The target is a bacterial PIN domain-containing protein: MNLLLDTHALIWAANEPEKLPSAVRSAIEDPDNHIWISAVSAIEVAIKFRIGKLEGADELAKRFETVIAGFGFDQLPISVAHASLAGLLPFDHRDPFDRILIAQSQIEQYALVSNEKLFDQLGVIRFW

The starting binder is a 115-residue nanobody: EVQLVESGGGLVQAGESLRLSCAASGSVFGLGLAGWYRQPPGKQREGVAAIDSDGSTIYAESVKGRFAISKANAKNTVYLQMNSLRPEDTAVYYCKVLYRVAGYWGQGTQVTVSS

Numbering is sequential along each chain, with no antibody scheme applied. The site centres on target strand residues M1, L3, A111 and I125 to F127, with neighbouring loops and helices. At the start, binder L33 rests against target M1, Q109, Y110, A111 and I125, binder I58 against target M1, L3 and F127, and binder L98 against target G123 to I125. Binder Y37 hydrogen-bonds to the target backbone at R126, and binder K96 does so at D120, L122 and V124. All structures and outcomes here are computed predictions of the interface, not measurements.

## G35D

What happens when G35D puts an acid into CDR1?

The substitution is predicted to be damaging. Binder G35 only grazes target I125, and with aspartate the nanobody has no reliable placement. There is probably little room for a charged group beside this hydrophobic residue. The starting design remains the current lead.

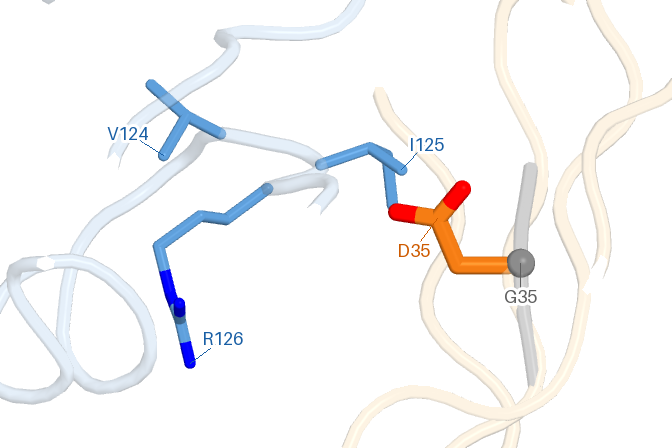
G35D is overlaid on the earlier pose, with the old residue gray, the new one orange and target V124, I125 and R126 blue. Each close-up shows one of several predicted models, with close polar atoms joined by dashes; the description keeps to bonds found in a majority of the models.

## G32L

How does another CDR1 glycine respond to G32L?

The modelled interface deteriorates, so glycine stays. Binder G32 brushes target Q109, while the leucine design cannot be positioned with confidence. The loop may need glycine's small size or backbone freedom.

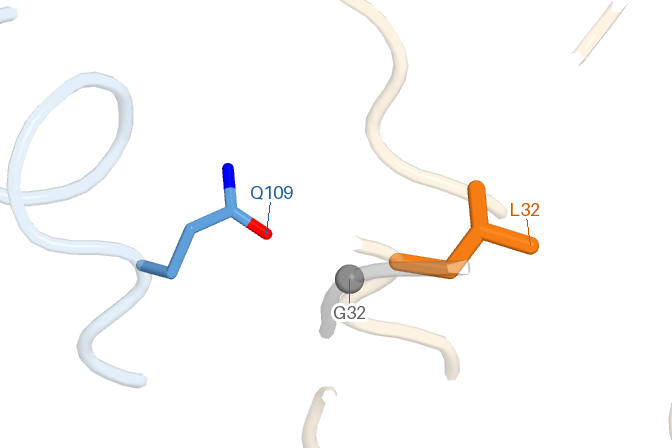
G32L is shown beside target Q109.

## I58K and Y59K

What follows from placing two lysines in CDR2, I58K and Y59K?

The pair is predicted to be deleterious and is dropped. Binder I58 lies against target M1, L3 and F127, and binder Y59 skims target A23 and F127. With the lysines, no dependable pose emerges, plausibly because burying charge against this nonpolar patch is costly.

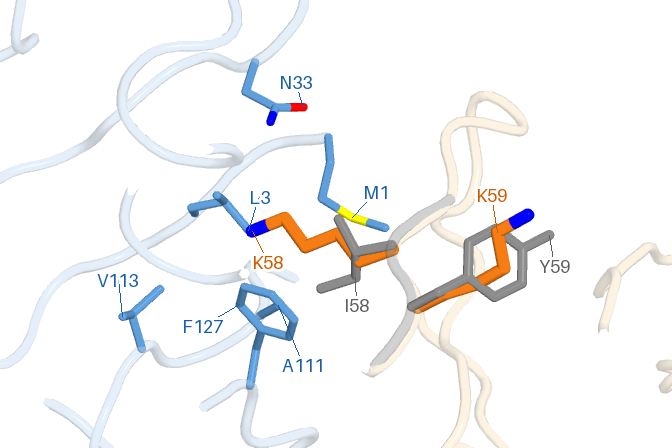
I58K and Y59K are overlaid on the earlier pose near target M1, L3 and F127.

## Y99H

Does exchanging one CDR3 ring for another, Y99H, matter?

It is predicted to be neutral and is not adopted. Neither ring makes lasting contact with the target. Binder S56 loses its hydrogen bond to the target M1 backbone, at no evident cost.

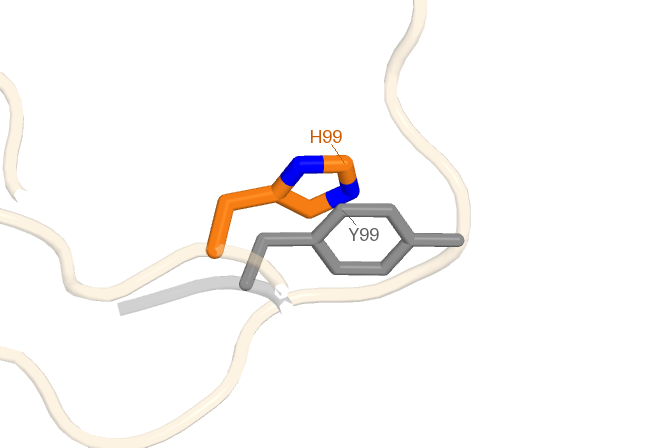
Y99H is shown with no target residue close enough to draw.

## I58R

How does the single CDR2 substitution I58R fare?

The modelled interface deteriorates, and the current lead stands. Isoleucine's packing against target M1, L3 and F127 gives way to an uncertain pose. With binder Y59 unchanged, this suggests that a long, charged side chain at 58 is enough to upset the patch.

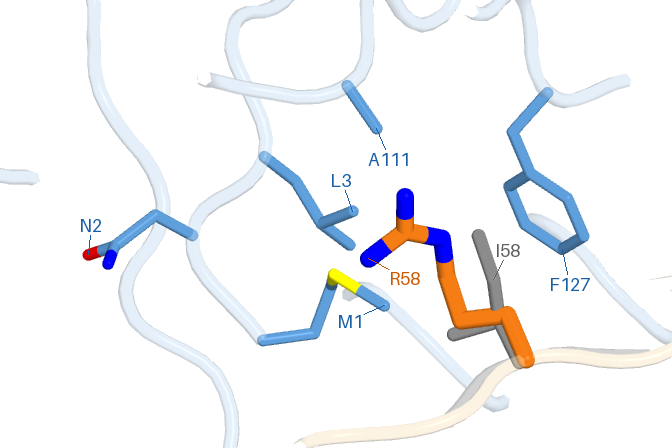
I58R is overlaid on the earlier pose near target M1, L3 and F127.

## I58L and Y59F

What do I58L and Y59F do to this part of CDR2?

They are predicted to be advantageous, and this design becomes the current lead. Binder L58 still meets target M1, L3 and F127, binder F59 remains marginal, and binder S56 loses its hydrogen bond to target M1. Leucine's branching may fit better, but the contacts do not explain the gain, and this design alone cannot separate the substitutions.

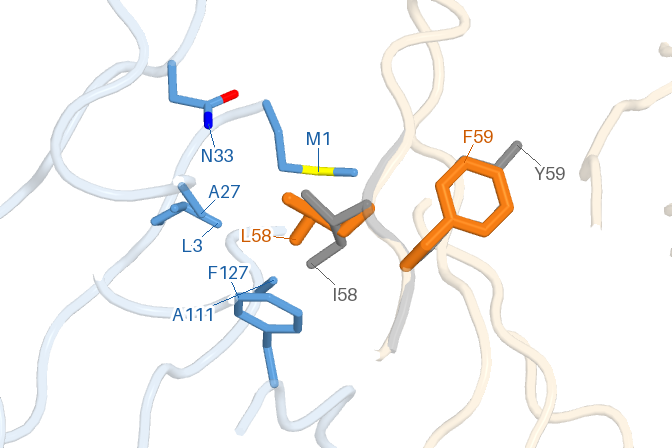
I58L and Y59F are shown with target M1, L3, A27 and F127.

## S56Y, T57I, L98F and R100G

What results from combining S56Y and T57I in CDR2 with L98F and R100G in CDR3?

The set is predicted to be severely damaging and is discarded. In the current lead, binder S56 and, faintly, T57 touch target M1, binder L98 lies along target G123 to I125, and the binder R100 backbone bonds to target Q109. The new design has no reliable pose. The added rings may crowd the interface, though no single substitution can be blamed.

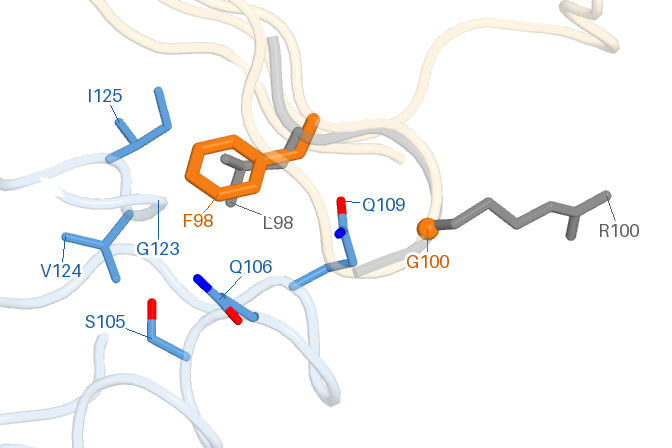
L98F and R100G are overlaid on the earlier pose near target Q109, G123, V124 and I125.

## L33W and D52Y

How do the aromatic substitutions L33W in CDR1 and D52Y in CDR2 perform?

The modelled interface deteriorates sharply, and neither is kept. Binder L33 nestles among target M1, A111 and I125 and bonds through its backbone to target Q109, while binder D52 also meets target M1. Placement becomes uncertain with the rings, perhaps because they overfill an occupied space.

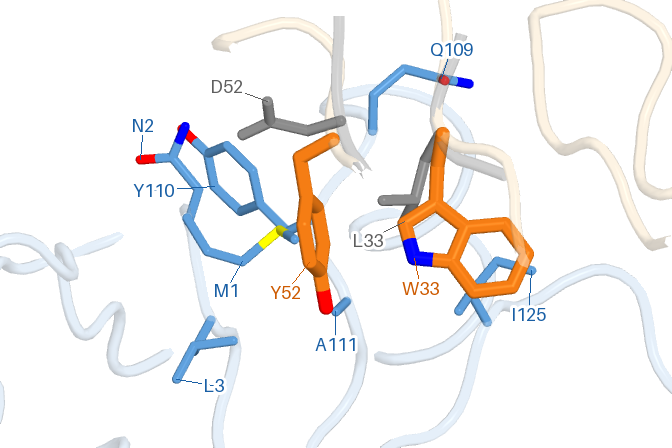
L33W and D52Y are overlaid on the earlier pose near target M1, Q109, A111 and I125.

## A102Q

What is the effect of A102Q, a longer, polar side chain in CDR3?

It is predicted to be beneficial and joins the current lead. Neither alanine nor glutamine touches the target consistently, so the contacts offer no explanation.

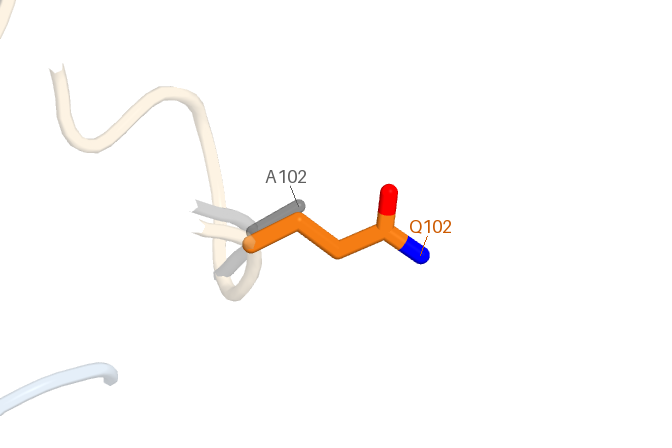
A102Q is shown with no target residue within drawing range.

## R100N

What if R100N removes a positive charge from CDR3?

It is predicted to be tolerated, without gain, so the current lead keeps arginine. Position 100 loses its backbone hydrogen bond to target Q109, and binder L58 leaves target L3. Meanwhile binder Q44 and V101 gain contact with target K117 and Q106, respectively, which may offset the losses.

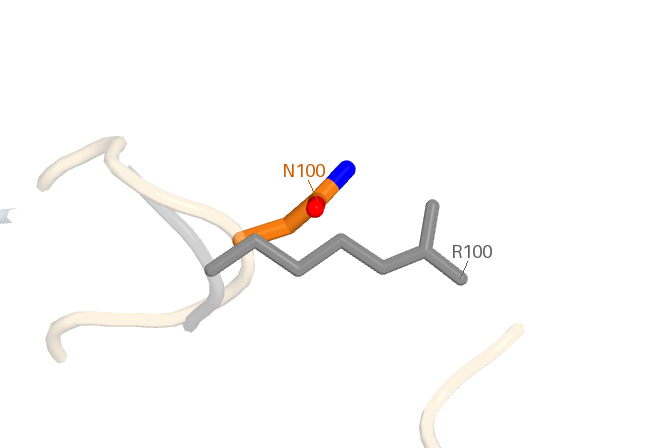
R100N is shown with no target residue near enough to draw.

## I51T

How does CDR2 respond to the smaller, more polar side chain of I51T?

The modelled interface is about as good as before, and isoleucine stays. Either residue only grazes target M1, which may be why polarity matters little here. Binder Y37 loses its packing against target D120 without apparent penalty.

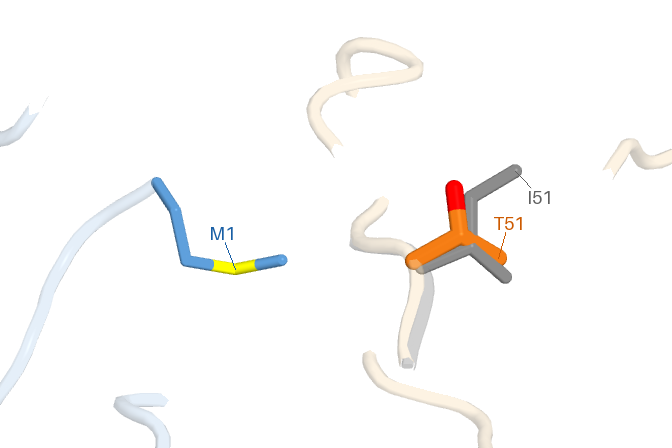
I51T is shown beside target M1.

## F59Y

What does restoring the original CDR2 tyrosine, F59Y, do?

It is predicted to be neutral, and phenylalanine remains. Both rings just skim target A23 and F127. The hydroxyl seems unimportant, pointing to I58L as the likely source of the earlier paired gain.

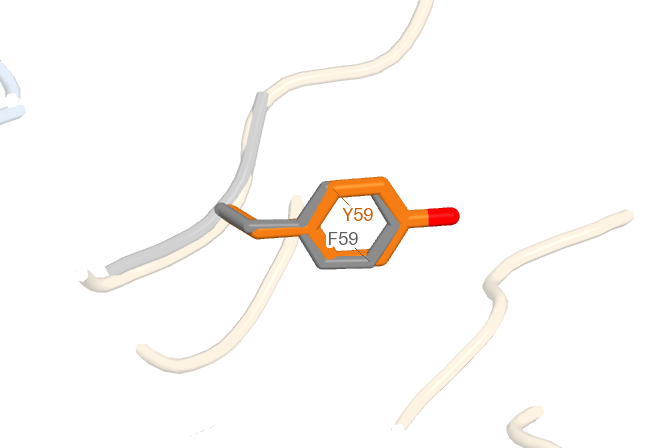
F59Y is shown with no target residue close enough to include.

## A50V

What comes of enlarging a CDR2 alanine with A50V?

The modelled interface improves, and valine enters the current lead. Alanine scarcely reaches target M1 and I125, whereas valine packs against both, probably filling a hydrophobic gap. Binder L33 gives up target M1, binder E61 gains a hydrogen bond to the target A23 backbone, and binder W105 meets target D120.

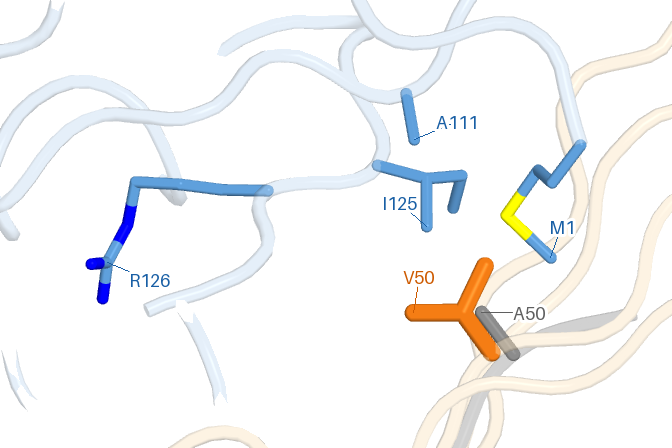
A50V is shown with target M1, A111, I125 and R126.

## T57M and L58I

How does T57M fare alongside the reversion L58I in CDR2?

The pair is predicted to be deleterious and is set aside. Methionine, like threonine, only brushes target M1. Isoleucine keeps target M1 and F127 but loses L3, and the bond from binder E61 to target A23 disappears. This fits a preference for leucine at 58, although T57M may contribute, and losing target L3 is tolerated in the R100N design.

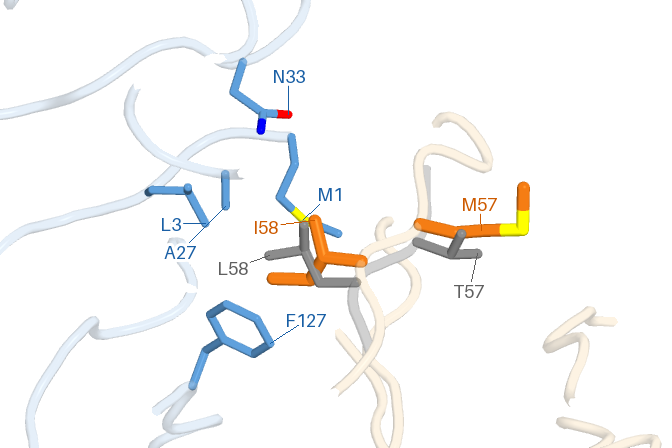
T57M and L58I are shown with target M1, L3 and F127.

## A34V, D52V, L58F and F59W

What happens with A34V in CDR1 plus D52V, L58F and F59W in CDR2?

The modelled interface deteriorates greatly, leaving the current lead in place. Binder A34 and F59 make only glancing contacts beforehand, while binder D52 and L58 both press on target M1. No trustworthy pose remains afterwards. Extra bulk around that methionine is a possible cause, but the individual effects are unresolved.

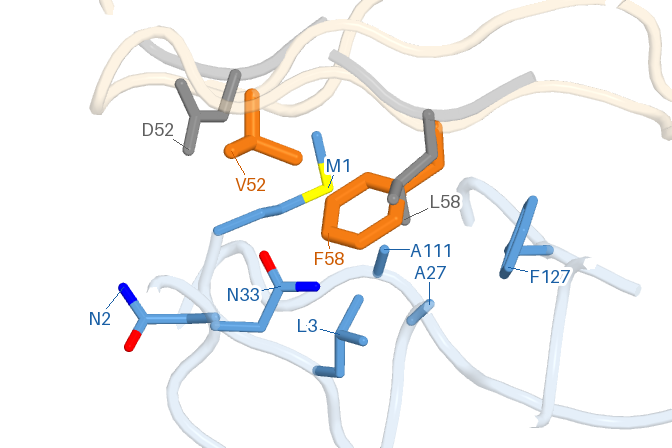
L58F and D52V are overlaid on the earlier pose near target M1, L3 and F127.

## G30S, L31T, S53P and R100N

What follows when G30S, L31T, S53P and R100N alter all three CDRs?

The combination is predicted to be advantageous and becomes the current lead. Binder T31 gains a backbone hydrogen bond to target Q109 as position 100 loses its own. Binder V101 gains target Q106, binder L33 loses target Y110, and binder positions 30 and 53 still make no lasting contact. Since R100N alone is neutral in an earlier design, the gain probably involves the others, perhaps through loop shape.

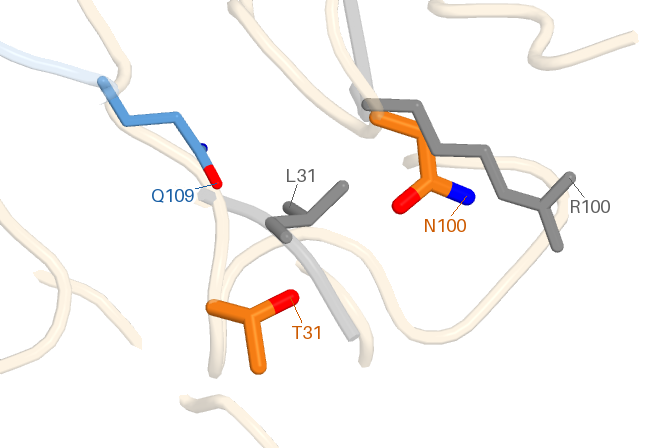
L31T and R100N are shown with target Q109.

## L33K and L98V

What is the result of replacing two leucines, with L33K in CDR1 and L98V in CDR3?

The pair is predicted to be strongly deleterious, so both leucines stay. In the current lead, binder L33 covers target A111 and I125, and binder L98 lies against target Q106 and Q109, bonding to the latter through its backbone. The new design cannot be placed reliably. Lysine may bring charge onto a nonpolar surface, and valine may lack leucine's reach.

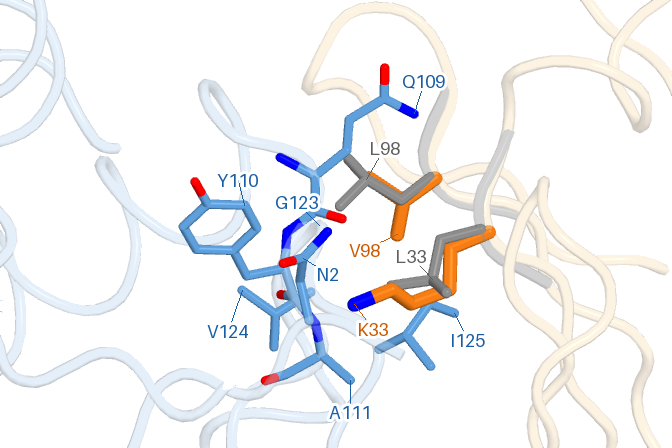
L33K and L98V are overlaid on the earlier pose near target Q109, A111 and I125.

## L33A

What does shortening the CDR1 leucine alone, L33A, do?

It is predicted to be highly damaging and is not kept. Alanine loses the packing against target A111 and I125. It gains a backbone hydrogen bond to target Q109, but binder T31 loses its own. New contacts from binder E61, L98 and V101 to target S22, I125 and L85, respectively, do not compensate, suggesting that the leucine is a hydrophobic anchor.

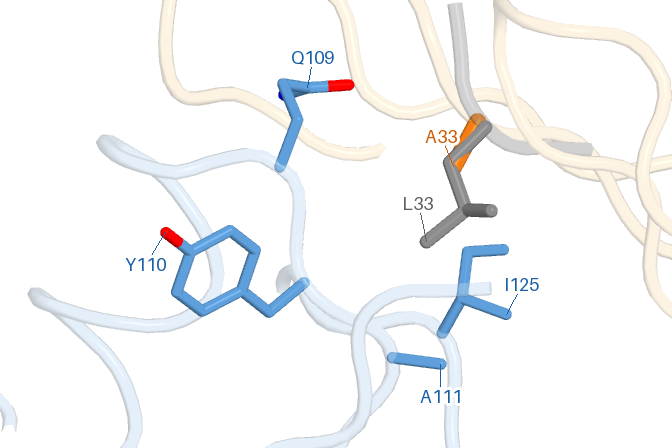
L33A is shown with target Q109, Y110, A111 and I125.

## What the predictions favor

The best design carries G30S, L31T, A50V, S53P, I58L, Y59F, R100N and A102Q, and its confidently modelled interface is far better than the starting one. Its sequence is: EVQLVESGGGLVQAGESLRLSCAASGSVFSTGLAGWYRQPPGKQREGVAVIDPDGSTLFAESVKGRFAISKANAKNTVYLQMNSLRPEDTAVYYCKVLYNVQGYWGQGTQVTVSS

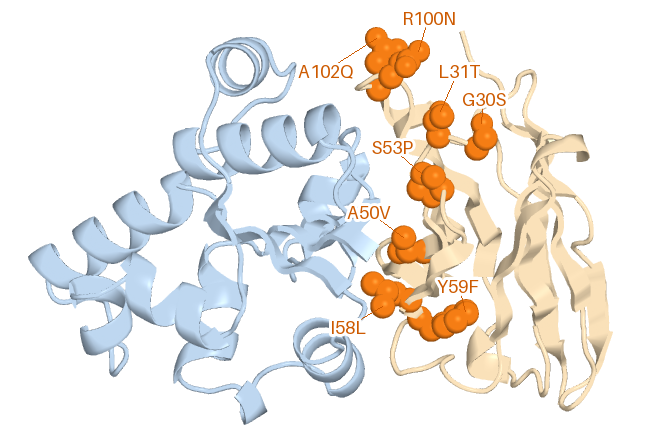
The final complex is shown with the target pale blue, the binder pale orange and side chains that differ from the start as orange spheres.

The predictions favor medium-sized aliphatic side chains over the target's hydrophobic strands: leucine at binder 33 against target A111 and I125, valine at binder 50 against target M1 and I125, and leucine at binder 58 against target M1, L3 and F127.

Hydrogen bonds surround this core. Binder Y37, E61 and K96 reach the target backbone, though no substitution tests them, and the backbones of binder T31 and L98 engage target Q109. Binder positions 51, 59, 99 and 100 each tolerate the single substitution tried there.

The predictions disfavor shrinking binder L33, placing positive charge at 58, and putting leucine or aspartate in place of G32 or G35, respectively. Designs with aromatic rings at binder 33, 52, 56, 58 or 98 also fare badly, although that evidence comes only from combined substitutions.